Biochemist: The target is small ribosomal subunit protein bS16 from Rickettsia felis: MAVKIRLARGGAKKRPFYRVVVANATAPRDGDFLEKVGTYNPMLASDNSERVVLKKDRIEYWLGTGAKPTERVAKFIEQAGVTLPEKVKKEMEVKAKNRKVRPSKKEAKEA

The starting antibody Fv, numbered sequentially along each chain, is: VH: QVQLVQSGAEVKKPGSSVKVSCKASGGTLDDSFMHWVRQAPGQGLEWIGRIYWGVGFPNYNQKFKGRATITADKSTSTAYMELSSLRSEDTAVYYCARTIDDGRTYLAYWGQGTLVTVSS VL: QIQLTQSPSSLSASVGDRVTITCSASSSEGYMYWYQQKPGKAPKAWIYYTSNLASGVPSRFSGSGSGTDYTLTISSLQPEDFATYYCQQKYDTVLTFGGGTKVEIK

Here is the predicted structure of the unmutated complex.
């Protein structure tokens, strides 16, 4: 049974806005969550301080309980100056390496 | 078959506390919330709060924050709602209610209710 | 902090009548949920995701709506439909119920 820190889409429009939420890993992305711990507004410029707003003390609490941030949320957490657990840092490094190699199976039978 | 069985009716004096239990049977608890809803005589439904069974994390209606305490014991499949500093307006039937799965807010299963009467 | 306003607060109708209950939300939050409650009994889940009937709910019931305006409709009222109906919505982690609509048979 795992708890994740992830993005949940806000609004019903073409203007994406996200909540940073703590939720059960098996919950649907549009489903219920335990706590809202931040916001992410991709429409704002990258240097705008309101683009990513995090409740740092709540995030530290959940990380301490073993909650696992998604890769994108983990980057937001580091950018906000919060230290990630070493296991999370290692997982991010492994995923980054594996992303460079993506086999294509569709071209196996084109002739 | 999910079933929710609550503790019996209680009569309390103003200023005291009450703790209502709700035992769940059937189905899996780990991915669901247990909600608490009350209904004063002749009145509508009022949400008190909930608890996530997986890690025991509660959420509260701000109206009850500081007075309500919601807990859960997975080993006995029992949730509890404690309300302190009781007043006459806390006289109500208290229900536990449970979602089906995965974070939906649809209260699919309800307990039978527990009447709490607060009188001097 | 969603407010839900149900209309009417009560109504009387004859068996066979078409009955419509409305629920208006103070902001647009997605799905609406409905519950039926008879006197002395716990509420029962009735309609979920705005328009889906819960298990065992007769097909004379329907739900509709979007944005802030939602309805529950009984196409041909039956004596067993005498009850109070509540709408419900969630915002963030907080659930809100409407004030209820009491349906009485003439």
């Amino acid at each position: 049974m795992a708890v994740k820190i992830r993005l949940a889409r806000g609004g019903a429009k073409k203007r994406p806005f996200y909540r940073v939420v703590v939720a059960n890993a098996t919950a649907p992305r549009d489903g219920d969550f335990l706590e809202k711990v931040g916001t992410y507004n991709p429409m704002l410029a990258s240097d705008n301080s309101e683009r990513v707003v995090l409740k740092k003390d709540r995030i530290e609490y959940w990380l301490g309980t073993g909650a696992k941030p998604t890769e994108r949320v983990a980057k937001f957490i580091e950018q906000a100056g919060v230290t990630l657990p070493e296991k999370v840092k290692k997982e991010m490094e492994v995923k980054a390496k594996n992303r460079k190699v993506r086999p294509s199976k569709k071209e196996a039978k084109e002739a | 078959q999910v079933q929710l069985v609550q503790s019996g009716a209680e009569v309390k004096k103003p200023g005291s506390s009450v703790k209502v239990s709700c035992k769940a049977s059937g189905g899996t608890l780990d991915d669901s919330f247990m909600h608490w809803v009350r209904q004063a005589p002749g009145q509508g439904l009022e949400w008190i709060g909930r608890i996530y069974w997986g890690v025991g994390f509660p959420n509260y209606n701000q109206k009850f924050k500081g007075r309500a305490t919601i807990t859960a014991d997975k080993s006995t499949s029992t949730a509890y709602m404690e309300l302190s500093s009781l007043r006459s307006e806390d006289t109500a039937v208290y229900y536990c209610a449970r979602t089906i799965d995965d974070g939906r807010t649809y209260l699919a299963y309800w307990g039978q209710g527990t009447l709490v009467t607060v009188s001097s | 902090q969603i407010q839900l306003t149900q209309s009417p607060s009560s109504l009387s109708a004859s068996v066979g009548d078409r009955v419509t209950i409305t629920c208006s939300a103070s902001s647009s939050e997605g799905y609406m949920y409905w519950y039926q409650q008879k006197p002395g009994k716990a509420p029962k889940a009735w309609i979920y995701y705005t328009s889906n009937l819960a298990s065992g709910v007769p097909s004379r019931f329907s739900g509709s709506g979007s944005g802030t305006d939602y309805t529950l409709t009984i196409s041909s009222l039956q004596p067993e439909d005498f009850a109070t109906y509540y709408c419900q919505q969630k915002y963030d982690t907080v659930l809100t119920f409407g004030g209820g609509t009491k349906v009485e048979i003439k």

Structural biologist: All structures and binding outcomes here are computed, with no experimental measurements behind them.

Biochemist: I'll mark heavy and light chains H: and L:, leaving target residues unprefixed. In CDR-H2, H:R50 forms a salt bridge with D32 and hydrogen-bonds to the F33 backbone. Should H:R50Y be avoided?

Structural biologist: Yes, predicted binding drops sharply, and no reliable complex emerges. Tyrosine probably cannot replace arginine's charge pairing with D32. The starting design remains the reference, our best so far and the basis for the next mutant.

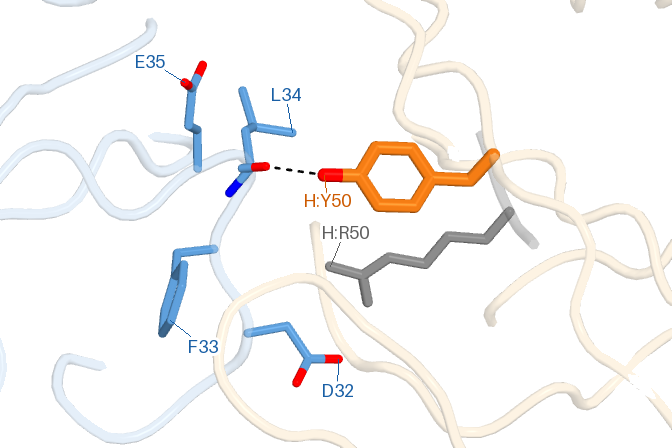
H:R50Y beside D32, F33, L34 and E35, with the old side chain gray, the new one orange and target residues blue. Only one of the repeated predictions is pictured each time, with dashes for its possible hydrogen bonds; only those that persist from model to model count as bonds in the text.

Biochemist: L:G30 in CDR-L1 has no stable target contact. Does L:G30D give better affinity than the reference?

Structural biologist: Yes, slightly better predicted affinity, so this becomes the reference. The aspartate makes no lasting contact either. H:T105 gains a hydrogen bond to D32, suggesting an indirect effect.

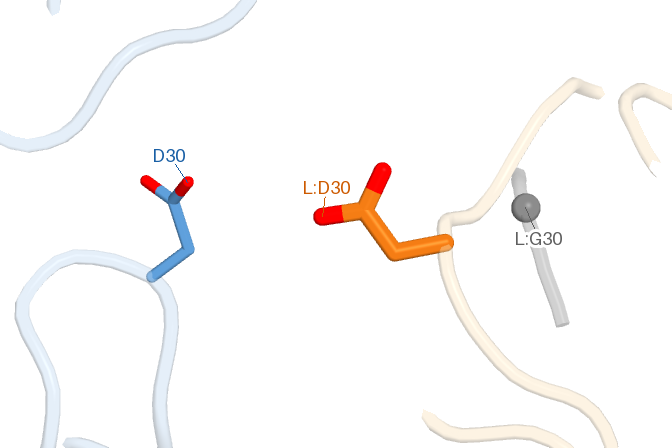
L:G30D with the target's D30.

Biochemist: H:R104 in CDR-H3 also lacks a consistent partner. Is binding preserved with H:R104D?

Structural biologist: No, predicted binding is greatly reduced, and placement becomes uncertain. Direct contacts don't explain this; reversing the charge may disturb an already acidic loop.

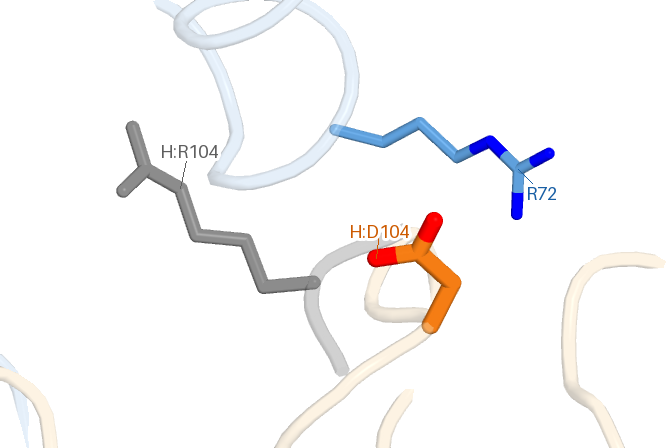
H:R104D with R72, the old binder overlaid on the new pose.

Biochemist: Does L:D30R + L:Y91W + L:D92F strengthen binding? Of these CDR-L1 and CDR-L3 residues, only L:D92 reliably touches the target, at F33.

Structural biologist: No, modelled binding gets much weaker, with no convincing arrangement. Removing two negative charges while adding bulk may suit this basic target poorly, but the mutations can't be judged separately.

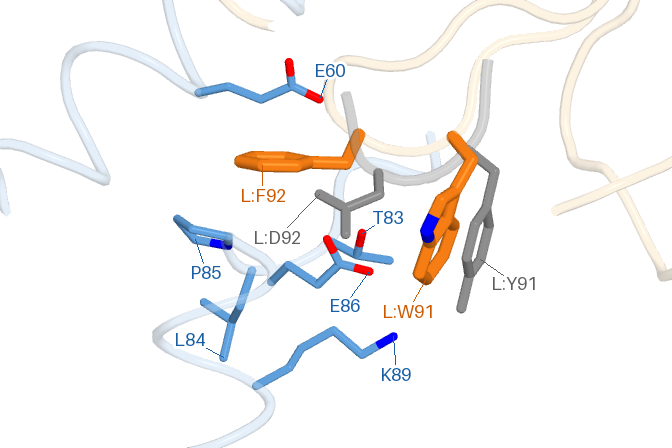
L:Y91W + L:D92F with E60, T83, L84, P85, E86 and K89, the old binder overlaid on the new pose.

Biochemist: H:D31 in CDR-H1 grazes N24 and T26, H:G103 in CDR-H3 shares a backbone hydrogen bond with D32, and L:D92 rests against F33. Should H:D31T + H:G103L + L:D92M be avoided?

Structural biologist: Yes, predicted binding falls steeply, leaving no trustworthy contacts. Leucine might restrict the backbone that meets D32, though either lost aspartate could also matter.

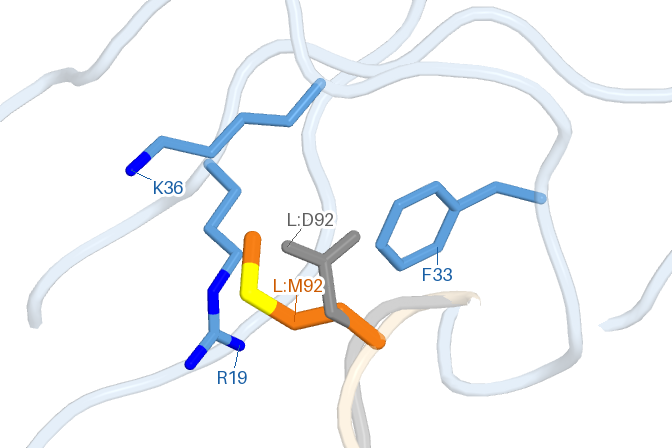
L:D92M with R19, F33 and K36.

Biochemist: H:F57 in CDR-H2 lies against L34, E35 and W62, while H:G103 and H:T105 hydrogen-bond to D32. Does H:F57H + H:G103D + H:T105Y improve affinity?

Structural biologist: No, expected affinity is far poorer, and the binding geometry is uncertain. One possibility is repulsion between the new aspartate and D32.

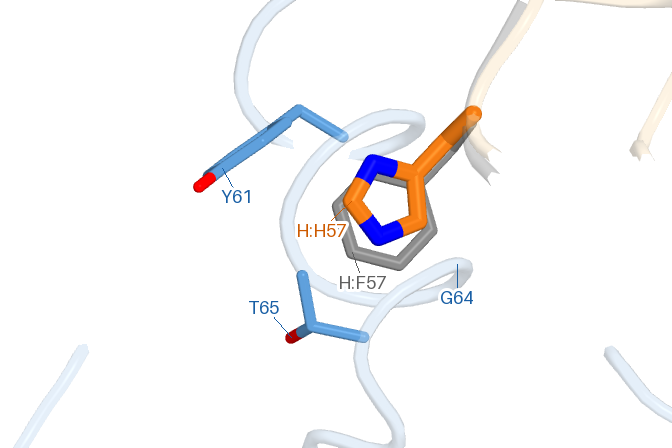
H:F57H with Y61, G64 and T65, the old binder overlaid on the new pose.

Biochemist: Is binding preserved with H:T105Y + H:L107S + L:Y31P, in CDR-H3 and CDR-L1? Only H:T105 has a regular partner, D32.

Structural biologist: Yes, essentially preserved in the prediction, so the reference stays. None of the new residues holds the target. H:D101 takes over the D32 backbone bond from H:G103, bringing like charges close, and L:S28 bonds to the A12 backbone. Gains and losses may cancel.

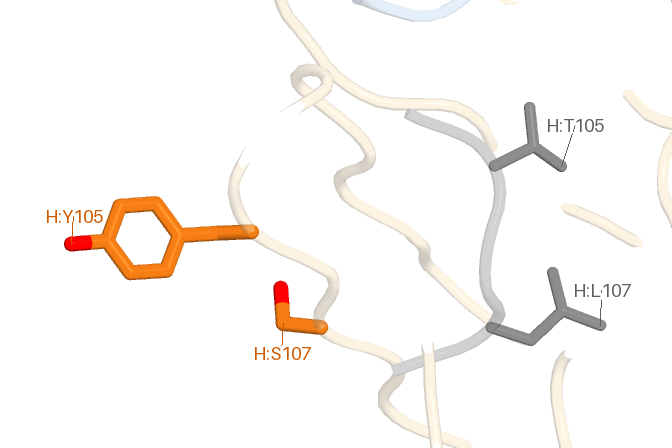
H:T105Y + H:L107S, the old binder overlaid on the new pose, with no target residue close enough to draw.

Biochemist: H:Y52 in CDR-H2 covers N24 and L34, H:D31 brushes N24 and T26, and L:D92 meets F33. Does H:D31L + H:Y52T + L:D92I strengthen the hold?

Structural biologist: No, computed binding is far weaker, without a dependable pose. Losing the ring over N24 and L34 is a plausible cause, though it isn't isolated.

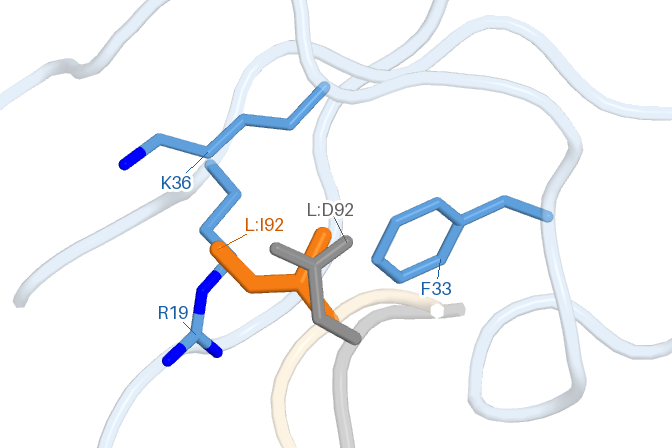
L:D92I with R19, F33 and K36.

Biochemist: Should H:Y52F + H:G56L + H:G103S be avoided? H:Y52 contacts N24 and L34, H:G56 in CDR-H2 has no regular partner, and H:G103 bonds to the D32 backbone.

Structural biologist: No, it greatly boosts predicted binding and becomes the reference. H:F52 keeps the packing, H:L56 stays uninvolved, and H:S103 rests on P28. H:T105 loses its D32 bond, but H:D102 now touches A27 and hydrogen-bonds to N24 and the D32 backbone. CDR-H3 seems better seated, though no single mutation can take the credit.

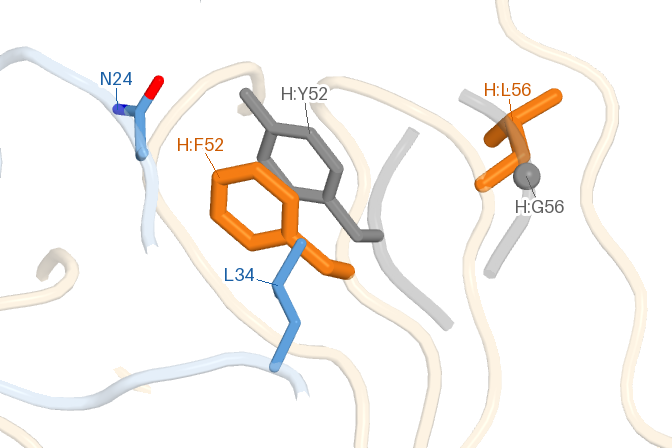
H:Y52F + H:G56L with N24 and L34.

Biochemist: With H:D102 holding N24, A27 and D32, H:F52 covering N24 and L34, and H:D31 skimming N24, does H:D31H + H:F52Y + H:D102Y give better affinity?

Structural biologist: No, predicted affinity is poorer. H:H31 grazes T26, H:Y52 adds a hydrogen bond to N24, and H:Y102 spreads over N24, A27, P28 and D32. However, H:S103 and L:K90 lose packing, and L:D92 loses a salt bridge to R19, which L:E29 picks up. The contacts don't clearly explain the decline.

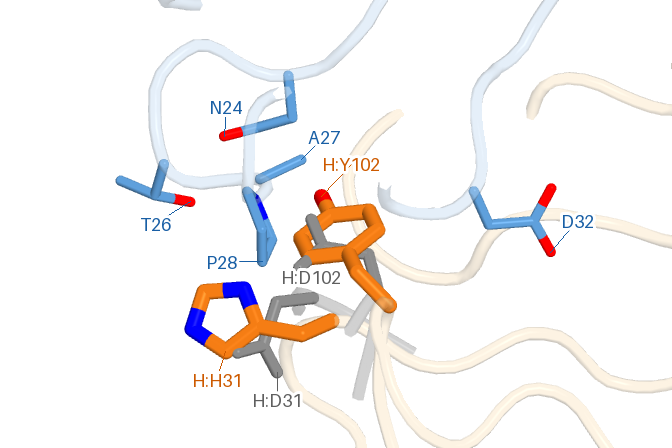
H:D31H + H:D102Y with N24, T26, A27, P28 and D32.

Biochemist: In CDR-L3, L:K90 packs against D32 and pairs with its charge, while L:Y91 has no stable contact. H:D102 holds N24, A27 and D32. Is binding preserved with H:D102F + L:K90F + L:Y91W?

Structural biologist: Yes, modelled binding is about equal, and the reference stays. L:F90 touches D32 without a salt bridge, and L:W91 remains uninvolved. H:F102 covers A23, N24, A27 and D32 through L34, while H:D31 bonds to N24 and T26, perhaps compensating for lost polar contacts.

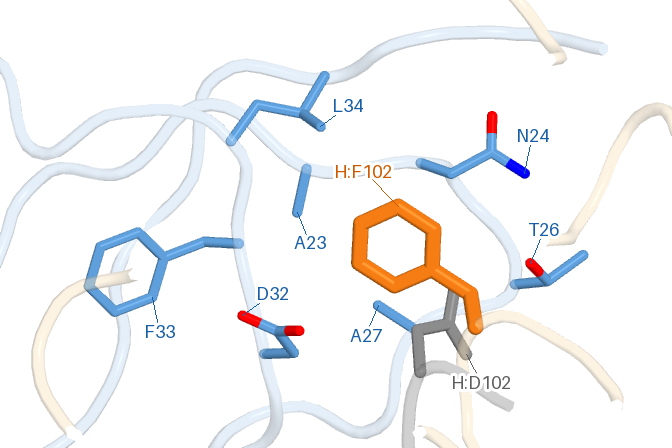
H:D102F with A23, N24, T26, A27, D32, F33 and L34.

Biochemist: H:G54 in CDR-H2 brushes M1, L:T93 in CDR-L3 leans on F33, and H:D102 has the same partners. Does H:G54E + H:D102F + L:T93F strengthen binding?

Structural biologist: No, predicted binding weakens. H:F102 again packs broadly, but H:E54 and L:F93 only skim the target. D32 loses its L:K90 salt bridge and its packing with H:F33, which may contribute.

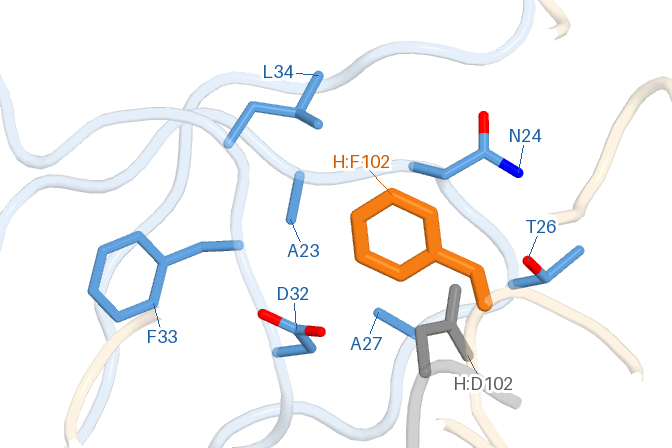
H:D102F amid A23, N24, T26, A27, D32, F33 and L34.

Biochemist: L:Y91 makes no lasting target contact. Should L:Y91P be avoided?

Structural biologist: Yes, though predicted binding drops only slightly. Proline doesn't engage the target either, but may bend CDR-L3: L:K90 loses packing against D32, and L:D92 a salt bridge to K36.

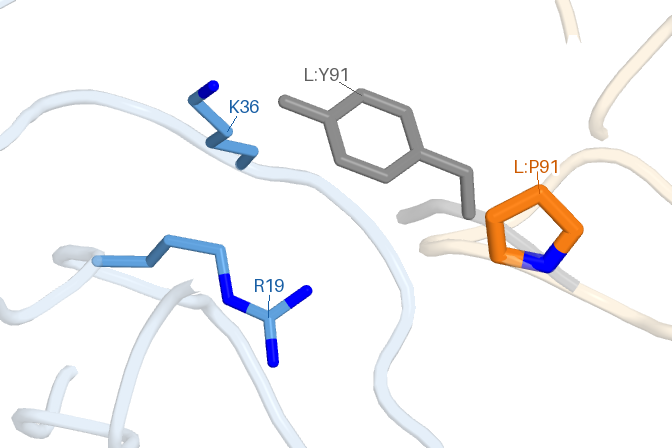
L:Y91P with R19 and K36.

Biochemist: H:F33 in CDR-H1 touches D32 and L34, H:F57 touches L34 and W62, and H:D102 holds N24, A27 and D32. Does H:F33W + H:F57H + H:D102T give better affinity?

Structural biologist: Yes, computed affinity is better, making this the reference. H:W33 and H:H57 keep those partners, and the histidine adds a hydrogen bond to the L34 backbone. H:T102 sits against A27 and bonds to T26 and the backbones of both. Combining packing with hydrogen bonds probably suits this exposed backbone.

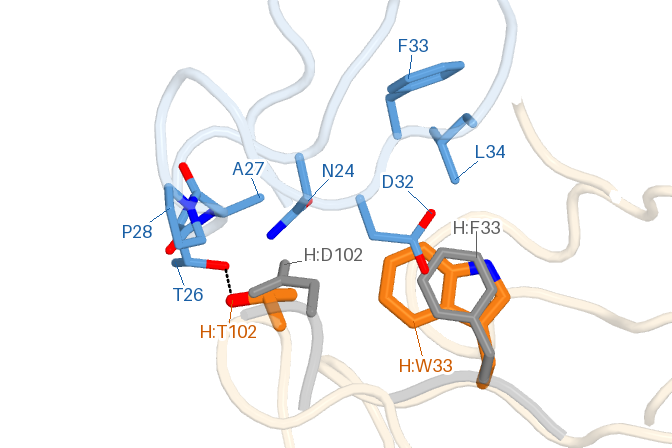
H:F33W + H:D102T with N24, T26, A27, P28, D32, F33 and L34.

Biochemist: H:F52 still covers N24 and L34. Is binding preserved with H:F52M?

Structural biologist: No, predicted binding is reduced. Methionine reaches both and also M1, but H:T102 loses its A27 backbone bond and H:D31 its T26 packing. A rigid ring may support the surrounding loops better than a flexible chain.

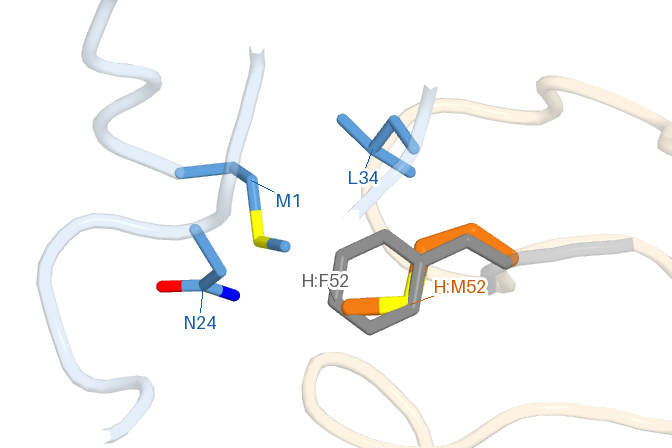
H:F52M with M1, N24 and L34.

Biochemist: L:K90 lies against D32 in a salt bridge. Does L:K90Y strengthen the hold?

Structural biologist: No, modelled binding gets weaker. Tyrosine only grazes D32, and the lost charge pairing is the likely cost. Phenylalanine is tolerated here in the earlier combination, where other mutations may compensate.

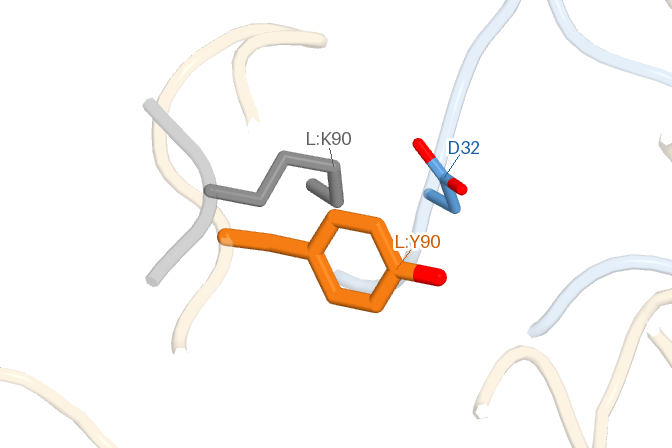
L:K90Y with D32.

Biochemist: H:W33 rests on D32 and L34. Should the reversion H:W33F be avoided?

Structural biologist: Yes, predicted binding drops, so tryptophan itself contributes. Phenylalanine keeps both partners, but H:D31 loses its T26 packing and H:T102 its A27 backbone bond. The larger ring may help position those neighbours.

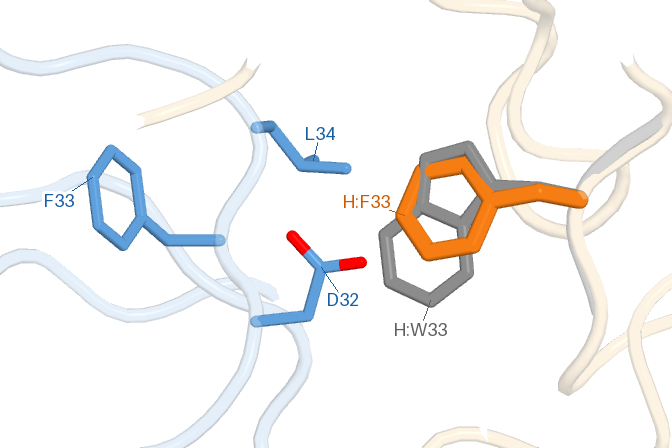
H:W33F with the target's D32, F33 and L34.

Biochemist: Which design is best overall?

Structural biologist: The one carrying H:F33W + H:Y52F + H:G56L + H:F57H + H:D102T + H:G103S + L:G30D, with a confidently modelled interface and far better predicted binding than the start: VH: QVQLVQSGAEVKKPGSSVKVSCKASGGTLDDSWMHWVRQAPGQGLEWIGRIFWGVLHPNYNQKFKGRATITADKSTSTAYMELSSLRSEDTAVYYCARTIDTSRTYLAYWGQGTLVTVSS VL: QIQLTQSPSSLSASVGDRVTITCSASSSEDYMYWYQQKPGKAPKAWIYYTSNLASGVPSRFSGSGSGTDYTLTISSLQPEDFATYYCQQKYDTVLTFGGGTKVEIK

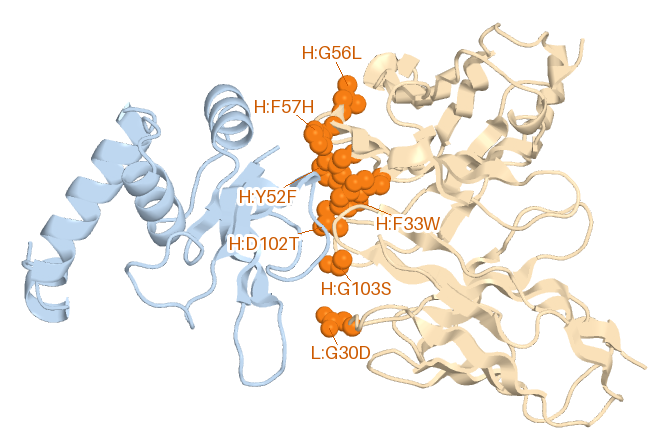
The final complex, with the target pale blue, the binder pale orange and side chains that differ from the start as orange spheres.

Biochemist: What does this target want from a binder?

Structural biologist: The predictions favor a grip centred on D32, F33 and L34. Positive side chains at H:50 and L:90 pair with D32. Rings surround L34: tryptophan at H:33, phenylalanine at H:52 and histidine at H:57, which also reaches W62. H:R50, H:H57 and H:N59 hydrogen-bond to the target backbone, while L:D92 and L:T93 rest against F33. Small polar residues at H:102 and H:103 fit the loop from T26 to P28, although that evidence comes from combined mutations.

The predictions argue against tyrosine in place of either positive partner of D32, a non-aromatic residue at H:52, and aspartate at H:104, even though that position has no stable target contact. Hydrophobic replacements for L:D92 also deserve caution: every mutant carrying one fares far worse, though always alongside other mutations.